The nanobody covers a helical surface on a recombinase from Kordia, where an aromatic ring and several aliphatic side chains lie among charged and polar residues.

Target sequence: MITKKQHEKLKSILGYHYANDVLKILKTRGITNRKGTAYGKSMIRNVYNGLNENKKIEAAIFDLCAQKLKEKEEETNRRNKMLGIESNTDTLNQNN

Starting nanobody (VHH, 122 residues): EVQLVESGGGLVQPGGSLTLSCAASGFFFFVFSMAWYRQAPGKKRELVAGIHSVGETAYMDSVKGRFTISRDNAKNSVYLQMNSLRAEDTAVYYCAAAFGFEALLLGKIAYWGQGTLVTVSS

Co-folded model of the target and the binder:
């Protein structure tokens, strides 16, 4: 089950508009409810908010968050390279 | 700052056991897929074992049944229990993190540790 601390961190990245993206991941993985149909958005929100436990939905939420973090890192690196700024893993952090 | 710090390497006889640990910091550990890779002298770095954020695992064939990967999201740690060690397991073992399980298995690694040496010698 997603904990309060985990949810706070997830919300800082995913916000409120995550349900459709989670449903896309579940569809790609062939994950359905017991009836063999797609989960509803209310189930996705309940799992995200730590009100229900579902390992496959939780995995999709965590993977979506990881994908958004990757996209943010790639965007920052492109912007820094275009501006002549060293990357986020630059030598300043290595010398501390 | 992202850090992955391995420990637990050493010298062990064939048939022996070791537990490797990886302490992670500086990122949202619980959303990342984690792995152990290894590199023997003169060889390519190879996936040993991987673990998804919710516990699904994968192993290379030669270590199945001998090695067990696990994670503790509360301690931001990943472990590799290595049993029935053989000379061919001698390598530097690296903790690795990826932005997804598929990326982990394809070797598209976001963060690497410094490595810990495991030597299995008769």
């Amino acid at each position: 089950m997603i904990t309060k601390k985990q949810h706070e961190k997830l919300k800082s990245i995913l916000g409120y508009h995550y349900a459709n993206d989670v449903l896309k991941i579940l569809k790609t993985r062939g994950i359905t409810n017991r009836k063999g149909t797609a989960y509803g958005k209310s189930m996705i929100r309940n799992v995200y908010n730590g009100l229900n436990e579902n390992k496959k939905i939780e995995a999709a939420i965590f993977d979506l968050c990881a994908q958004k973090l990757k996209e943010k890192e790639e965007e920052t690196n492109r912007r820094n390279k275009m501006l002549g700024i060293e990357s986020n893993t630059d030598t300043l952090n290595q010398n501390n | 700052e992202v850090q992955l710090v391995e420990s637990g390497g050493g010298l062990v006889q064939p048939g022996g056991s070791l537990t490797l640990s990886c302490a992670a910091s500086g990122f949202f550990f619980f959303v990342f897929s984690m792995a152990w890779y290894r590199q023997a002298p003169g060889k390519k770095r190879e996936l040993v074992a991987g673990i998804h954020s919710v516990g699904e695992t994968a192993y290379m064939d030669s270590v199945k049944g001998r090695f067990t990967i696990s994670r503790d999201n509360a301690k931001n740690s990943v472990y590799l229990q290595m049993n029935s060690l053989r000379a061919e397991d001698t390598a530097v073992y690296y903790c690795a993190a990826a932005f997804g399980f598929e990326a982990l298995l394809l070797g598209k690694i976001a963060y690497w540790g410094q490595g810990t040496l495991v030597t299995v010698s008769s």

Numbering runs sequentially along each chain and follows no antibody scheme. At the start, the target's F62 is met by the binder's F30 and V31 from CDR1 and by its S53 and V54 from CDR2. Binder residues F28, H52 and F99 also touch the target.

Each mutant carries one mutation in the nanobody and is compared with the baseline, the best design up to that point. The structures and the changes in binding described here are all computed predictions, and none comes from a measurement.

What does S53R do in CDR2?

Prediction: Binding is greatly reduced. The serine rests against the target's F62, whereas the arginine mutant cannot be placed reliably on the target. A long, charged side chain probably has too little room here.

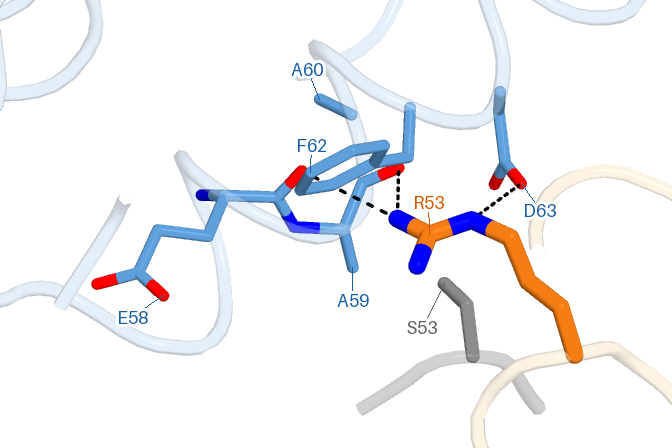
S53R, with the old side chain in gray, the new one in orange, and target residues E58, A59, A60, F62 and D63 in blue. In every panel, a dashed line is a polar contact in that particular model; only those that persist from model to model count as bonds in the text.

How does S53L, a hydrophobic choice for the same position, fare?

Prediction: The mutation is predicted to be very damaging. Leucine might seem a natural partner for the target's F62, but no dependable complex emerges. Since charged and nonpolar replacements fare alike, size is the likelier problem.

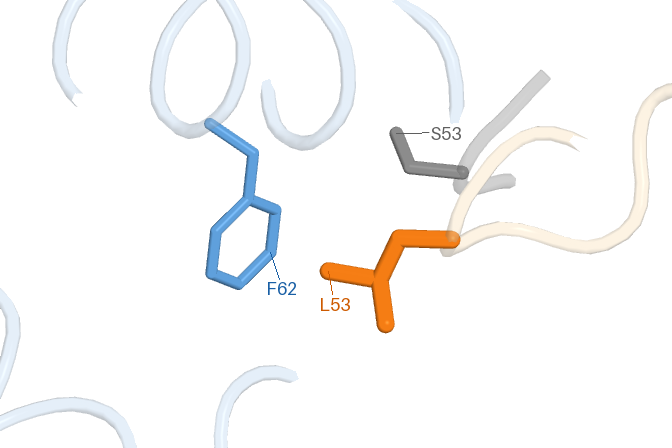
S53L beside the target's F62.

What follows when F30Y adds a hydroxyl to a CDR1 ring?

Prediction: Binding is sharply reduced. The phenylalanine sits among the target's Q6, K9, L10 and F62, and with tyrosine the binder's placement becomes uncertain. The hydroxyl may be hard to accommodate against those leucine and phenylalanine side chains.

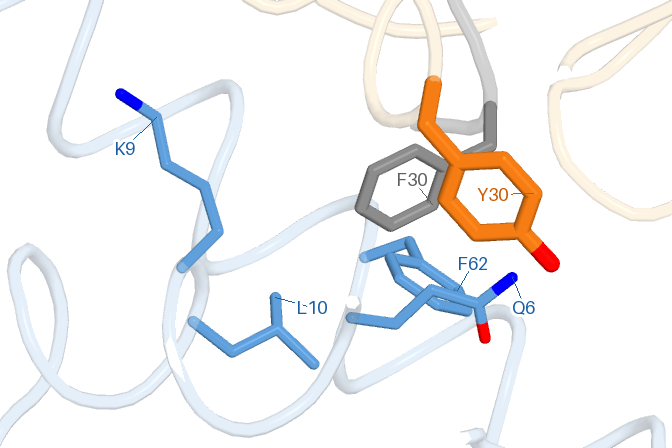
F30Y with target residues Q6, K9, L10 and F62.

What is the effect of V31P, next door in CDR1?

Prediction: Proline is predicted to be severely damaging. Valine makes contact with the target's F62, C65 and A66, while the mutant has no convincing bound arrangement. Proline restricts the backbone and removes its amide hydrogen, which could distort the loop.

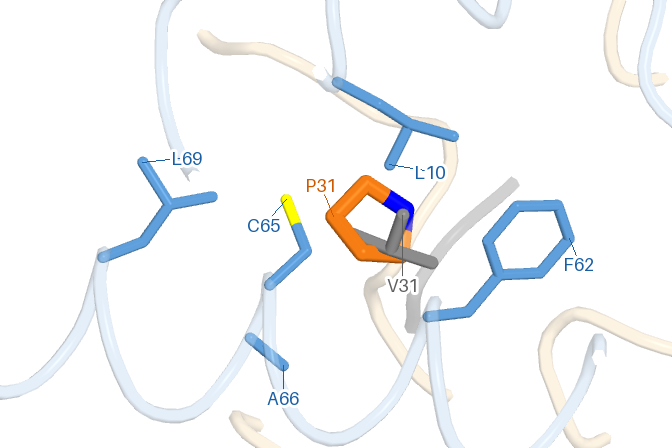
V31P with target residues L10, F62, C65, A66 and L69.

How does F28I, an exchange of aromatic for branched in CDR1, compare?

Prediction: Binding is improved, and F28I enters the baseline. Phenylalanine touches the target's K9, I13 and L69; isoleucine keeps K9 and L69 but gives up I13. The smaller side chain may fit more comfortably, though the contacts alone do not explain the gain.

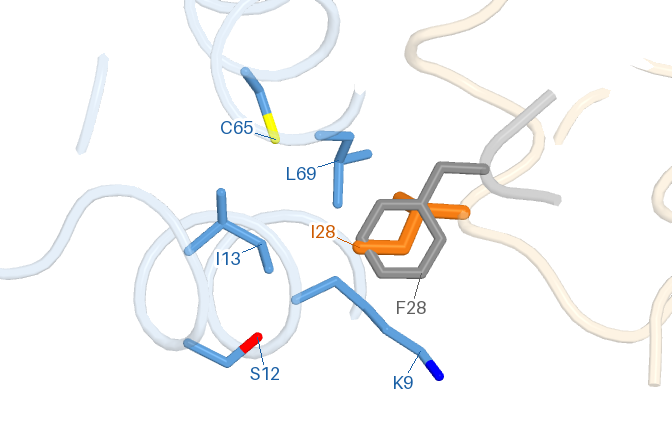
F28I with target residues K9, S12, I13, C65 and L69.

What happens when V31F puts a ring in place of the CDR1 valine?

Prediction: Binding is reduced by a wide margin. Valine's fit against the target's F62, C65 and A66 gives way to an uncertain complex. Both side chains are hydrophobic, so the site seems to call for a compact shape as well.

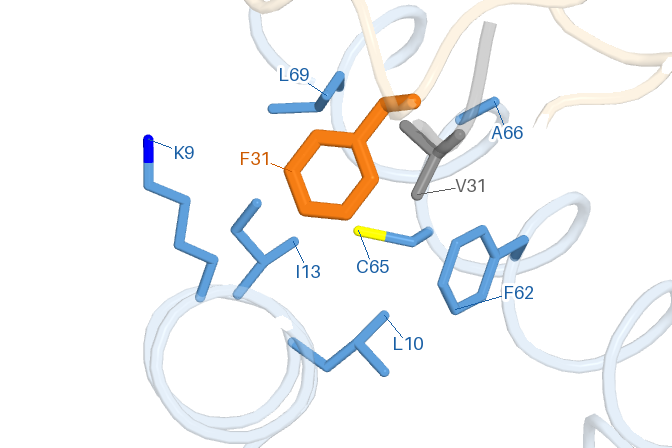
V31F with target residues including L10, F62, C65 and A66.

How does F30Y behave with I28 in the binder?

Prediction: It is again predicted to be highly damaging. This time the nanobody settles in a shifted position, where tyrosine reaches the target's Q6 and F62 but loses K9 and L10. That suggests the hydroxyl keeps the ring from seating as phenylalanine does.

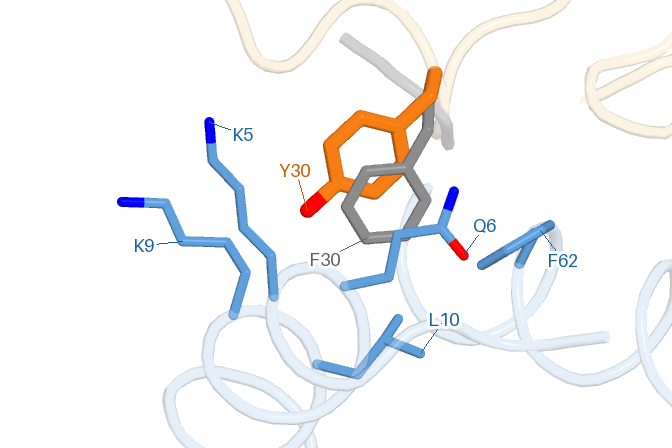
F30Y with target residues K5, Q6, K9, L10 and F62.

What about F30L, which is nonpolar but has no ring?

Prediction: Binding is strongly reduced. Leucine retains the target's Q6 and F62 and misses K9 and L10, while the binder's V31 comes away from the target's F62 and A66. The ring appears both to fill its own site and to help position its neighbor.

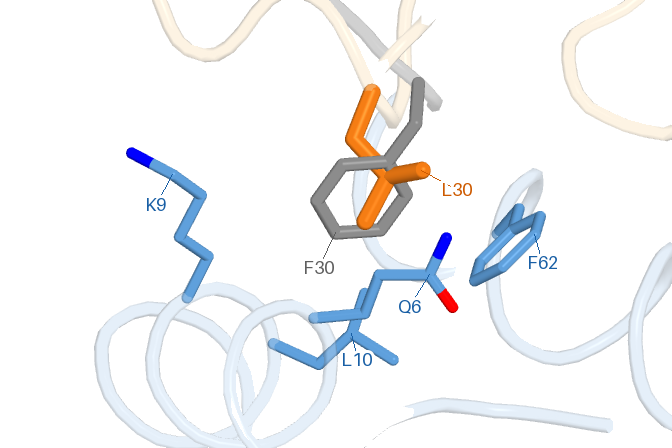
F30L with target residues Q6, K9, L10 and F62.

And F30S, with its small, polar side chain?

Prediction: Serine is predicted to be very damaging. No reliable bound structure is found, probably because so short a side chain cannot replace the ring's packing against the target's Q6, K9, L10 and F62.

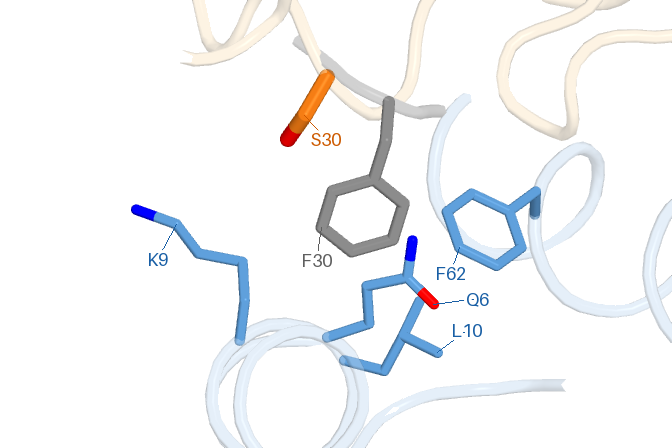
F30S with target residues Q6, K9, L10 and F62.

Turning to CDR3, what does F99T do?

Prediction: The mutation is predicted to be advantageous and joins F28I in the baseline. Threonine keeps the contacts with the target's A66 and K70 and trades L69 for Q67. The binder's F32 now meets the target's A66, and the binder's A110 both lies against the target's K70 and hydrogen-bonds to it through the backbone. Removing the bulky ring plausibly lets the loops settle closer to the helix.

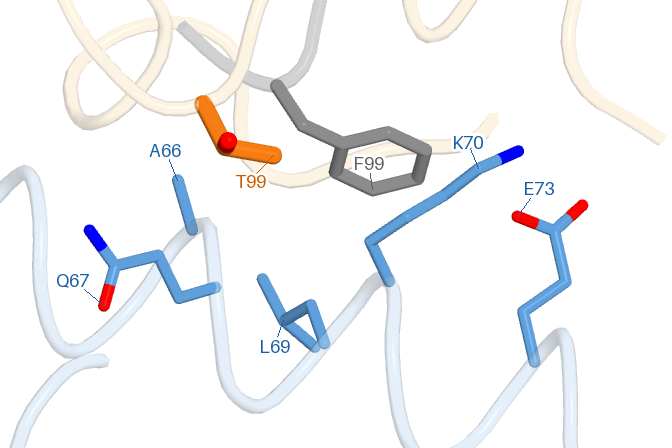
F99T with target residues A66, Q67, L69, K70 and E73.

What comes of G100S at the adjacent CDR3 position?

Prediction: Binding is essentially unchanged, so the baseline keeps glycine. Glycine only grazes the target's D63, and serine makes fuller contact with it, but the added contact brings no evident benefit.

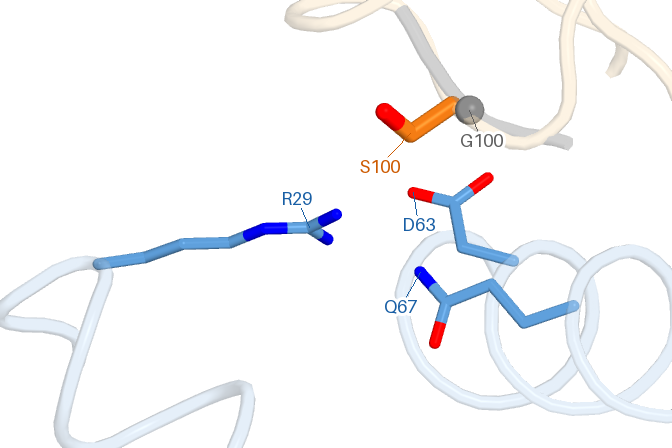
G100S with target residues R29, D63 and Q67.

How does H52S in CDR2 affect the complex?

Prediction: Binding is improved, and the baseline now holds H52S alongside F28I and F99T. Histidine leans on the target's A59 and hydrogen-bonds to D63, whereas serine has no lasting contact with the target. The contacts do not account for this result. Perhaps histidine costs more in crowding or lost hydration than its hydrogen bond returns.

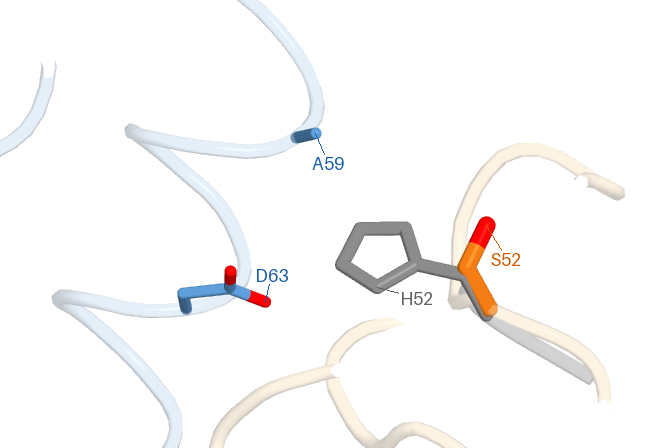
H52S with target residues A59 and D63.

What happens when T99K brings a positive charge into CDR3?

Prediction: Binding is reduced, and threonine stays. Lysine touches the same target residues, A66, Q67 and K70, but the hydrogen bond from the binder's A110 backbone to the target's K70 disappears. The extra length, or repulsion between the two lysines, may be what disturbs it.

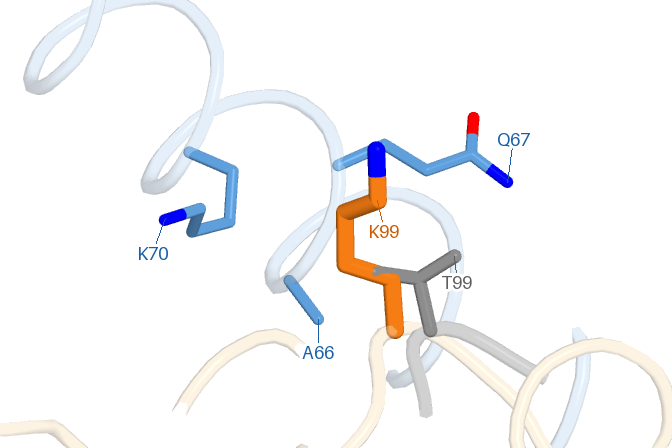
T99K with target residues A66, Q67 and K70.

How does F30L fare now that the binder carries T99 and S52?

Prediction: Leucine is still predicted to be severely damaging. Where phenylalanine spans the target's Q6, K9, L10 and F62, leucine reaches only Q6. The changes in the other loops evidently do not relieve the need for this ring.

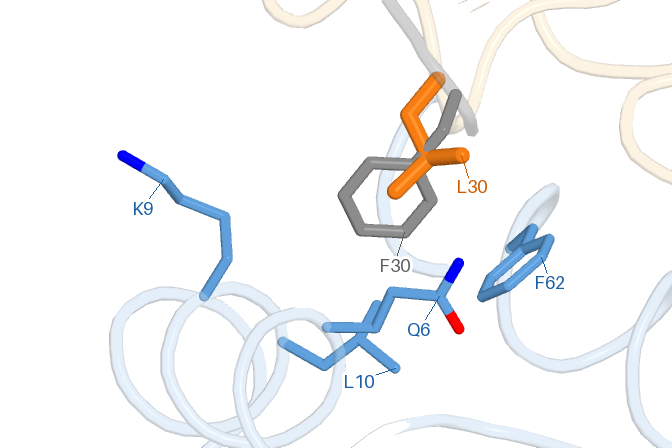
F30L among the target's Q6, K9, L10 and F62.

What does the flexible side chain of S53M do in CDR2?

Prediction: Binding is greatly reduced. Methionine preserves serine's contact with the target's F62, but the neighboring binder residue V54 loses touch with the target's E58. Taken with arginine and leucine, this suggests that bulk here pushes the loop out of place.

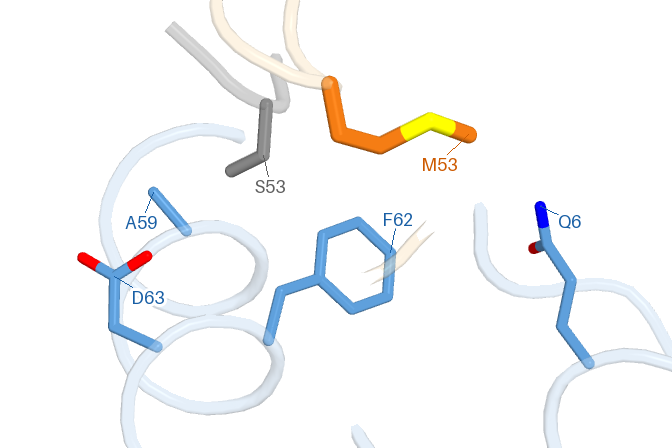
S53M with target residues Q6, A59, F62 and D63.

What is the effect of G100Y, which adds a large ring to CDR3?

Prediction: Tyrosine is predicted to be tolerated, without a clear gain, and is not carried forward. Like serine, it turns a glancing contact with the target's D63 into a steady one. Similar results from such different sizes imply spare room at this position.

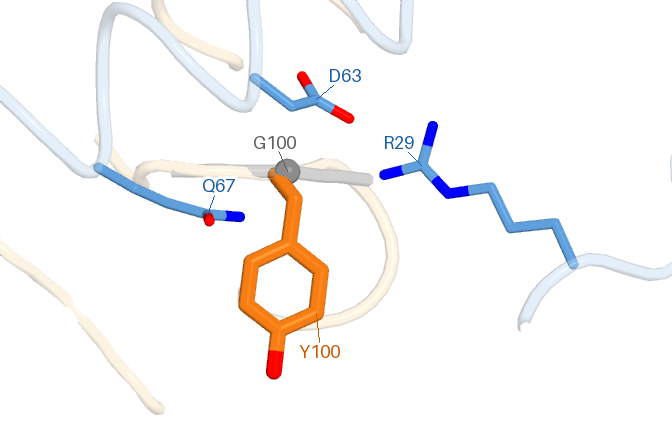
G100Y with target residues R29, D63 and Q67.

What follows when K108N removes a charge from CDR3?

Prediction: Binding is about the same, and the baseline retains lysine. Neither side chain stays in contact with the target, which probably explains the indifference.

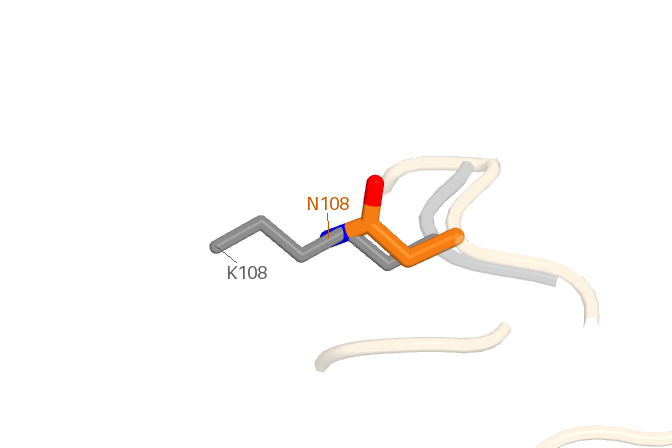
K108N, with no target residue near enough to be drawn.

The best design overall combines F28I, H52S and F99T. Its predicted binding is greatly improved over the start, and its interface is modelled with confidence.

Final sequence: EVQLVESGGGLVQPGGSLTLSCAASGFIFFVFSMAWYRQAPGKKRELVAGISSVGETAYMDSVKGRFTISRDNAKNSVYLQMNSLRAEDTAVYYCAAATGFEALLLGKIAYWGQGTLVTVSS

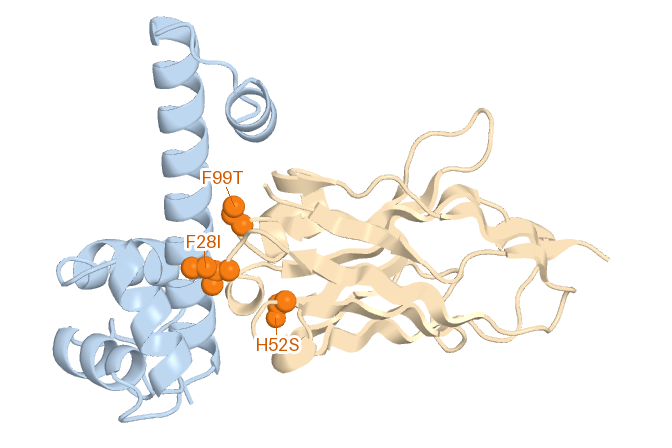
The whole final complex, with the target in pale blue, the binder in pale orange, and the side chains that differ from the start as orange spheres.

For this target, the predictions favor a close fit around its F62. The binder needs phenylalanine at position 30, reaching the target's Q6, K9 and L10 as well, together with a compact valine at 31 and a small serine at 53. The binder's V54 completes this patch against the target's E58, A59 and F62, although no mutant tests it.

Around that core, the predictions prefer smaller side chains to the starting rings: isoleucine at binder position 28 against the target's K9 and L69, serine at 52, and threonine at 99 against the target's A66, Q67 and K70. The final model also has the binder's F32 on the target's A66, and hydrogen bonds from the binder's A110 backbone and Y111 to the target's K70 and E73, respectively. Binder positions 100 and 108 accept the replacements tried with little predicted effect.

The changes to avoid are tyrosine, leucine or serine at binder position 30, proline or phenylalanine at 31, bulky side chains at 53 and, less severely, lysine at 99. On this surface, predicted binding seems to depend more on how well each side chain fits than on how much of the target it touches.